The starting design is a 116-residue nanobody that sits with all three CDRs against the strands and an adjoining loop of bacterial translation initiation factor IF-1. Every structure and every effect on binding described here is a computed prediction, not a measurement.

Target sequence: MAKEEPITVQAVVKEALPNAMFRVELENGHQILAHISGKMRMNYIRITPGDTITVEMSPYDLTRCRIVFRGEPRRKPGDPAGGGRPRPRRR

Starting nanobody: QLQLVESGGGLVQAGGSMRLSCAASGTISNYVMGWHRQAPGKQRELVAKIFAEYTVYDDSVKGRFTISRDNTKNTVYLQMNSLKVEDTAVYYCAATTTSLDRRTYWGQGTQVTVSS

Computed backbone of the complex, before any changes:
């Protein structure tokens, strides 16, 4: 079984930094540097300030996390389309 | 720039408990805080680390040691229970930045001696 599972959390991108690094704010309010995963780089996924992302934090290095997905883990969607149009405007 | 001062070490009997404290000269909330130890003739090794609510322990101390922090006092603790002679070492507090320039600040260490 997977014994050393990374810690997966949502975050919001606060700032883009050199070398495909980003400052992100975790759901608990703490900020940490994140790097984009190799898979996302190979797929040309762009990350910009304000984006909601999913990061993995390795127990072997709590100073960094890895961006593994743009959007919420329940994806696509989370919300009616996580990344699409936020319906929310129902009010 | 961040200064760390450990306290609470000393002599303790095997099976006993001890709590170490690490007082920081500034805000610790955005640092990865940790405890390392170095026994005579050995390399310094990680004991435990904490960032936000995330904690990691070396396998040799899991279930016996607990790292915690009080951000209002800029203090990190290591509660050590069920101590063994093998836990004898100088214990160091460490703070590692989460910024682009990763840097670690170290305390001067506190001796923990576990007698059988």
């Amino acid at each position: 079984m997977a014994k050393e599972e990374p810690i997966t959390v949502q975050a919001v991108v606060k700032e883009a930094l050199p070398n495909a690094m980003f400052r992100v704010e975790l759901e608990n309010g703490h900020q940490i540097l994140a790097h984009i995963s190799g898979k996302m780089r190979m797929n040309y996924i762009r990350i910009t300030p304000g984006d909601t992302i999913t990061v993995e934090m390795s127990p072997y290095d709590l100073t960094r996390c890895r961006i593994v997905f743009r959007g919420e883990p329940r994806r696509k969607p989370g919300d009616p389309a996580g990344g699409g149009r936020p319906r929310p405007r129902r009010r | 720039q961040l200064q760390l001062v450990e306290s609470g070490g000393g002599l303790v009997q095997a099976g006993g408990s001890m709590r170490l404290s690490c007082a920081a000269s500034g805000t610790i909330s955005n640092y990865v805080m940790g405890w390392h130890r170095q026994a005579p003739g050995k390399q310094r090794e990680l004991v435990a680390k904490i960032f936000a609510e995330y904690t990691v322990y070396d396998d040799s101390v899991k279930g016996r040691f607990t790292i915690s922090r009080d951000n209002t006092k800029n203090t990190v603790y290591l509660q050590m229970n069920s101590l063994k002679v093998e836990d004898t070492a100088v214990y160091y507090c460490a703070a590692t930045t989460t910024s682009l320039d990763r840097r670690t600040y170290w305390g001067q260490g506190t001796q923990v001696t576990v007698s059988s």

Residues are numbered sequentially along each chain, not by an antibody scheme. In CDR2, Phe51 and Tyr54 cover a largely hydrophobic target patch formed by Ile7, Val9, His30, Ile32, Met57 and Leu62. Val32 of CDR1 rests on the target's Leu62 and Thr63, while CDR3 reaches from the target's Ile32 and Leu33 to its loop residues Asp61, Thr63 and Arg64. This design is the first baseline.

## Variant 1: R102K

R102K, in CDR3, leaves predicted binding about the same. Lysine keeps arginine's salt bridge to target Asp61 and hydrogen bond to Thr63, and no longer lies against the like-charged Arg64. Either cation seems able to serve here, and the baseline keeps arginine.

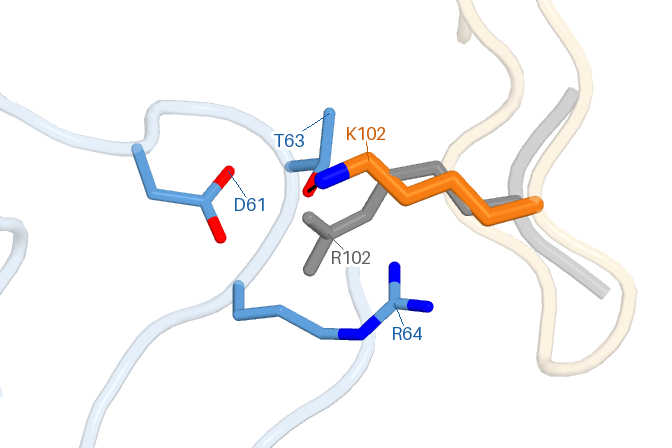
R102K is shown with the old side chain in gray, the new one in orange, and target Asp61, Thr63 and Arg64 in blue. These views use one predicted model apiece and draw its polar contacts as dashes; the discussion ignores those that don't recur across predictions.

## Variant 2: V56F

With V56F in CDR2, the design ranks about level with the baseline, which stays. Valine touches target Pro59 and Leu62, whereas phenylalanine lies against Glu4, Pro59 and Tyr60. Binder Lys49 gains packing on target Tyr60, but Phe51 loses target Met57, so gains and losses may cancel.

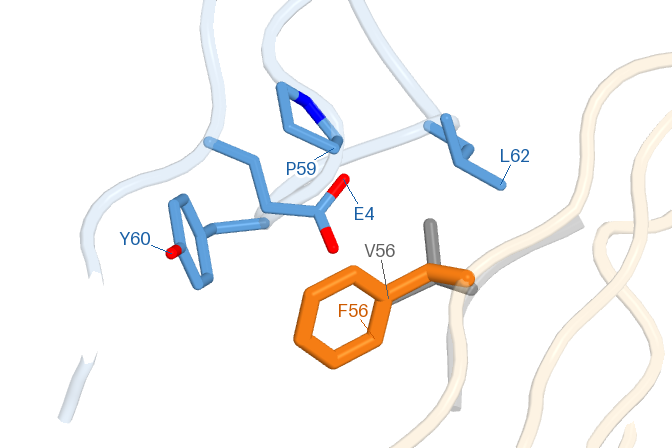
V56F is shown with target Glu4, Pro59, Tyr60 and Leu62.

## Variant 3: T98S and R102S

The CDR3 pair T98S and R102S gives a poorer predicted binder and is dropped. In the baseline, Thr98 rests on target Ile32 and Thr63, and Arg102 pairs with target Asp61. Neither serine can be placed reliably. Losing threonine's methyl group or arginine's charge could be responsible.

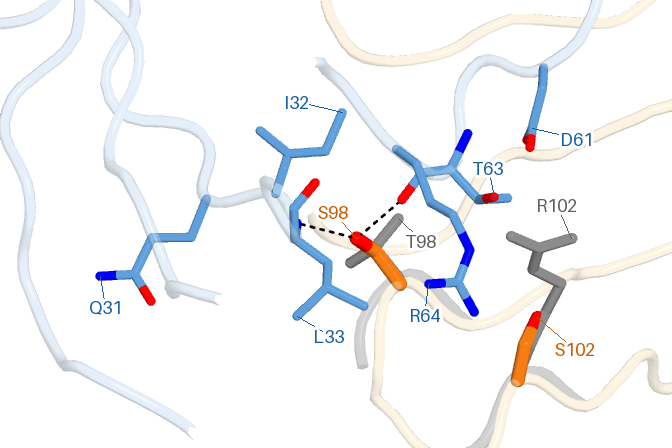
T98S and R102S appear with target Gln31, Ile32, Leu33, Asp61, Thr63 and Arg64.

## Variant 4: N30H

N30H, in CDR1, makes no real difference to the ranking and is not kept. Asparagine only grazes target His30 and Gln31, and histidine finds no consistent partner. Elsewhere, binder Asp59 gains a salt bridge to target Lys3 but also approaches the like-charged Glu4.

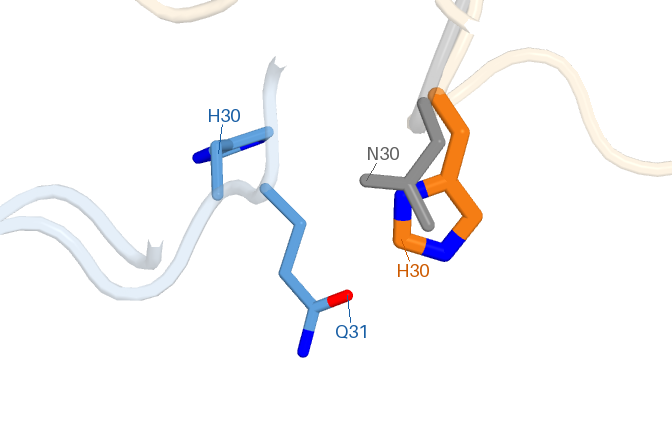
The binder's N30H is shown beside target His30 and Gln31.

## Variant 5: T98R and R102H

Combining T98R with R102H ranks worse, so the baseline stands. Both new side chains have uncertain positions. Arginine may be too large for threonine's place against target Ile32 and Thr63, and a mostly neutral histidine would probably pair less well with Asp61, but the effects cannot be separated.

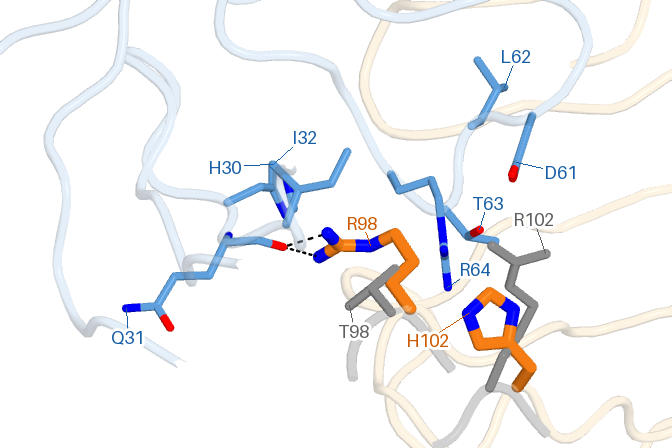
T98R and R102H appear with target His30 to Ile32 and Asp61 to Arg64.

## Variant 6: N30S and F51A

N30S with F51A is predicted to bind about as well as the baseline and is not adopted. Ser30 has no stable contact. Ala51 keeps target His30 and Leu62 but gives up Ile32 and Met57, and binder Glu53 loses its hydrogen bond to target Asn28. Binder Tyr54 now reaches target Leu26, which might help offset the missing ring.

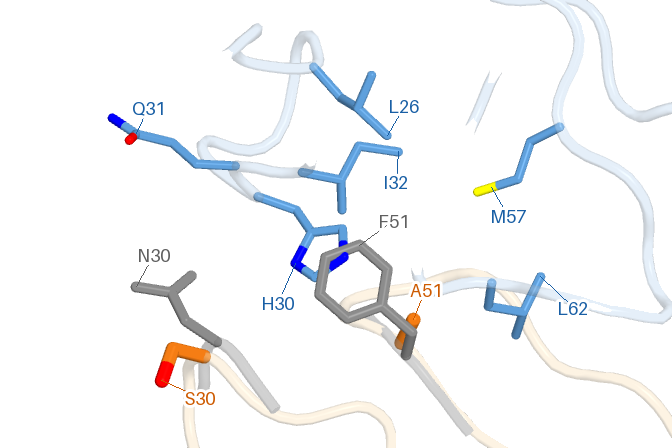
F51A and N30S are shown with target Leu26, His30, Gln31, Ile32, Met57 and Leu62.

## Variant 7: S29D and V56F

The ranking is essentially unchanged by S29D and V56F, and neither is retained. CDR1 position 29 bonds to target His30 through its backbone, which aspartate does just as serine did. Phe56 again exchanges target Leu62 for Glu4 while staying on Pro59.

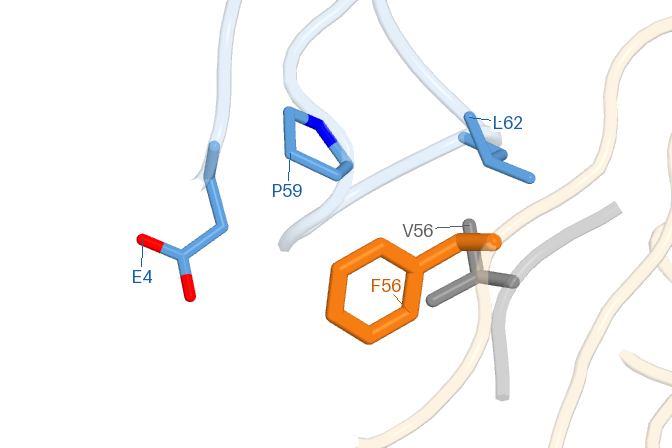
V56F appears with target Glu4, Pro59 and Leu62.

## Variant 8: E53Q and Y54F

E53Q and Y54F, neighbours in CDR2, make a far better predicted binder, which becomes the baseline. Glu53 hydrogen bonds to target Asn28, whereas Gln53 merely brushes Val9. Phe54 keeps tyrosine's contacts with target Ile7, Val9 and Met57 and adds Leu62. Removing a hydroxyl and a charge plausibly makes this hydrophobic patch easier to bury, though neither mutation can take the credit alone. The gain comes even though binder Lys49 loses its hydrogen bond to target Tyr60, Phe51 leaves target Met57, and Thr98 leaves target Thr63.

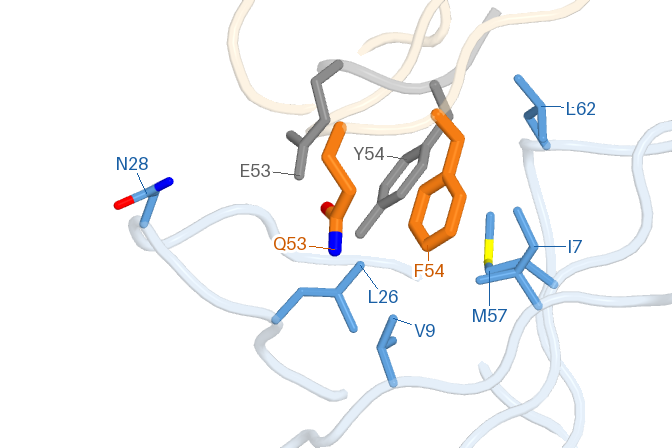
Y54F and E53Q are shown with target Ile7, Val9, Leu26, Asn28, Met57 and Leu62.

## Variant 9: T96L

The CDR3 variant T96L is predicted to bind more weakly and is set aside. Leucine lies on target Thr63 as threonine does, and binder Thr98 regains that same partner, so the contacts do not explain the loss.

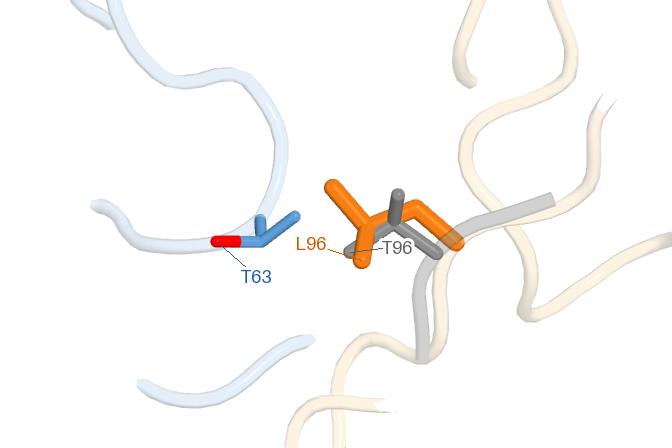
T96L is shown beside target Thr63.

## Variant 10: N30Y

N30Y ranks worse and is not kept. In the current baseline, Asn30 both lies against target Gln31 and hydrogen bonds to its backbone. Tyrosine preserves only the packing. The lost bond is a likely cause, despite a new salt bridge from framework Lys62 to target Glu4. It would also explain the earlier tolerance at this position, when there was no such bond to lose.

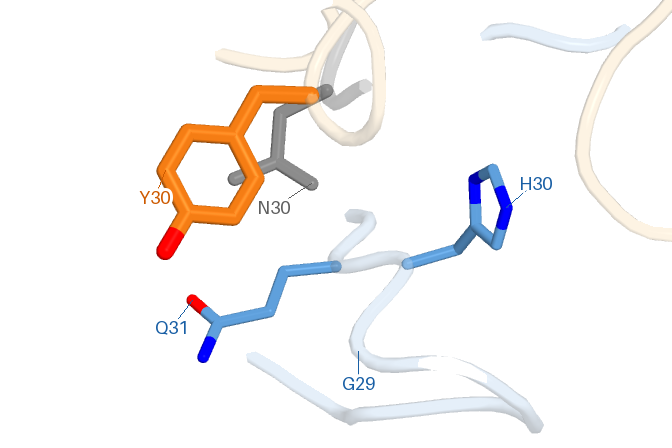
N30Y appears with target Gly29, His30 and Gln31.

## Variant 11: N30S and V56W

Together, N30S and V56W produce a far poorer predicted binder, and the baseline stays. Ser30 loses the hydrogen bond to target Gln31 and hardly reaches that residue, while Trp56 holds target Pro59 but not Leu62. Either loss could matter, and the return of binder Lys49's bond to target Tyr60 does not rescue the variant.

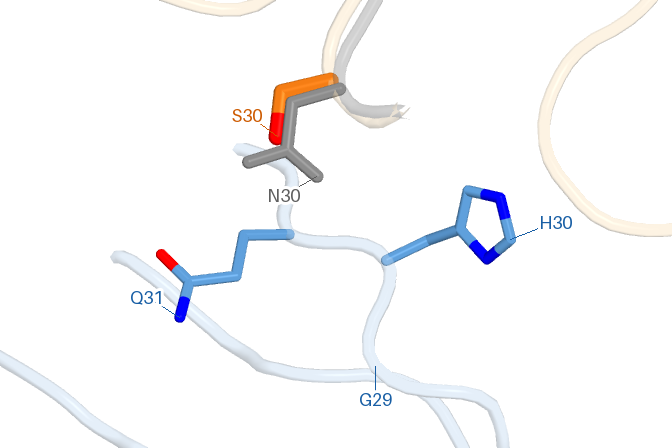
N30S is shown with target Gly29, His30 and Gln31.

## Variant 12: S29I

With S29I, the nanobody is predicted to bind more tightly, and the mutation is carried forward. By this stage Ser29 only skims target His30. Isoleucine settles against both Gly29 and His30, suggesting that its larger nonpolar side chain covers surface that serine leaves open.

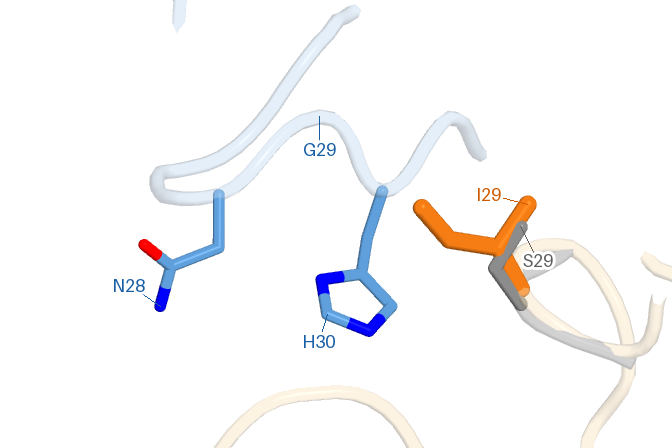
S29I appears with target Asn28, Gly29 and His30.

## Variant 13: I50T

I50T, in CDR2, ranks about the same as the new baseline and is left out. Both side chains make only glancing contact with target Leu62, so the position probably contributes little directly. Binder Arg102 picks up packing on target Arg64 without evident benefit.

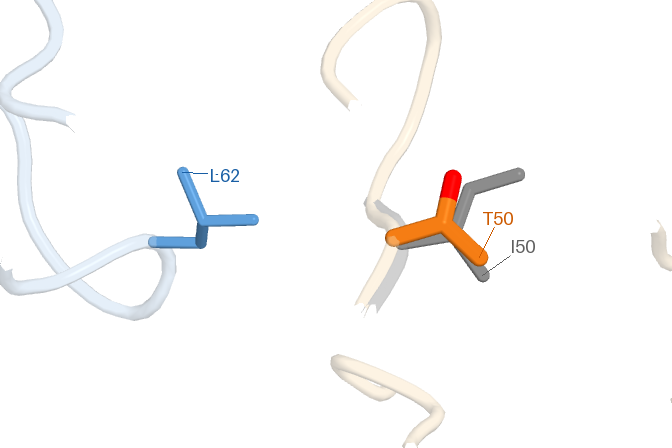
I50T is shown beside target Leu62.

## Variant 14: V32H

V32H, in CDR1, ranks far worse and is discarded. Valine sits against target Leu62 and Thr63, while histidine has no dependable modelled position. A larger, more polar ring may simply not fit against this loop.

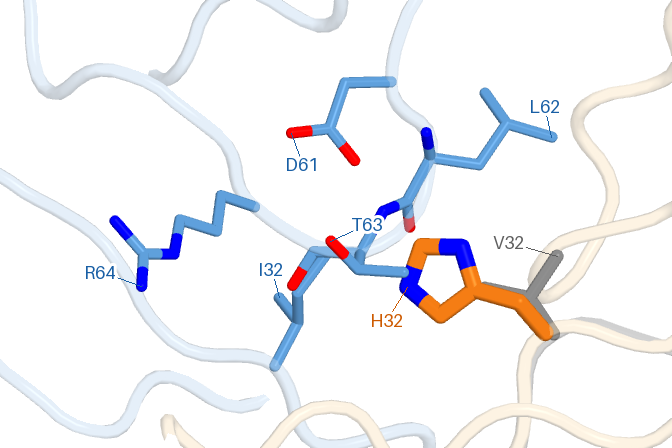
V32H is laid onto the earlier design's pose, with target Ile32 and Asp61 to Arg64.

## Variant 15: T97S and S99G

The CDR3 mutations T97S and S99G yield a better predicted binder, and both enter the baseline. Position 97 remains marginal to target Thr63. Ser99 only brushes target Arg23 and Leu33, but Gly99 hydrogen bonds through its backbone to target Arg64, as Thr98 now does too. Binder Gln53 gains packing on target Glu27, and Arg102 on target Thr63. Glycine's flexibility may let the loop present its backbone more favorably, although T97S could contribute.

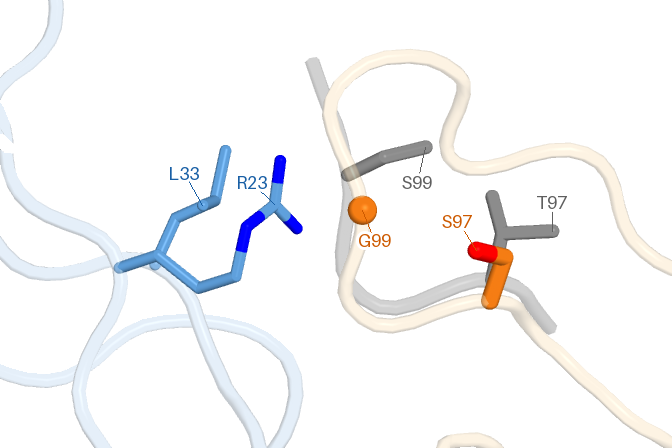
S99G and T97S appear with target Arg23 and Leu33.

## Variant 16: V32I and T98K

Predicted binding is far weaker with V32I and T98K, so neither is kept. Baseline Thr98 rests on target Ile32 and hydrogen bonds with Gln31, Leu33 and Arg64, while Val32 meets target Leu62 and Thr63. Neither replacement is placed with confidence. Extra bulk at either site, or a positive charge near target Arg64, could be the cause.

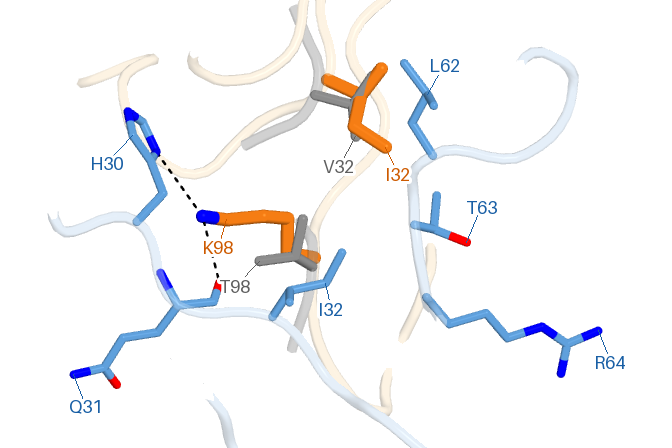
T98K and V32I are shown with target His30 to Ile32 and Leu62 to Arg64.

## The resulting design and what the target favors

The best design is variant 15, carrying S29I, E53Q, Y54F, T97S and S99G. It ranks far better than the start, and its interface is predicted with confidence.

Final nanobody: QLQLVESGGGLVQAGGSMRLSCAASGTIINYVMGWHRQAPGKQRELVAKIFAQFTVYDDSVKGRFTISRDNTKNTVYLQMNSLKVEDTAVYYCAATSTGLDRRTYWGQGTQVTVSS

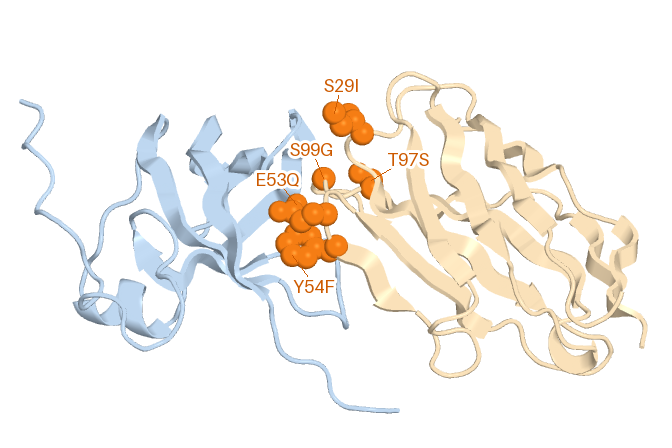
The final complex has the target in pale blue and the binder in pale orange, with side chains that differ from the start as orange spheres.

The predictions favor nonpolar cover for the target's strands. Binder Phe54 lies on target Ile7, Val9, Met57 and Leu62, and is favored together with a neutral Gln53, while Ile29 covers target Gly29 and His30. Binder Phe51 shares this surface, although alanine is tolerated there alongside N30S in the starting design.

Around that patch, they favor short side chains and hydrogen bonds involving backbone: Asn30 to target Gln31, Thr98 along target Gln31 to Leu33, and Gly99, introduced with Ser97, to target Arg64. Against the target's Pro59 to Arg64 loop, the preferred binder keeps compact Val32, Val56 and Thr96, with Lys49 bonded to the loop's backbone. Arginine or lysine at position 102 supplies a partner for target Asp61.

The changes to avoid mostly add bulk at these close contacts: histidine at binder position 32, leucine at 96 and tyrosine at 30. Phenylalanine at 56 brings no predicted gain, and tryptophan there fares badly together with N30S. Every variant replacing Thr98 also ranks lower, though always with a second mutation, so keeping that threonine is the cautious choice.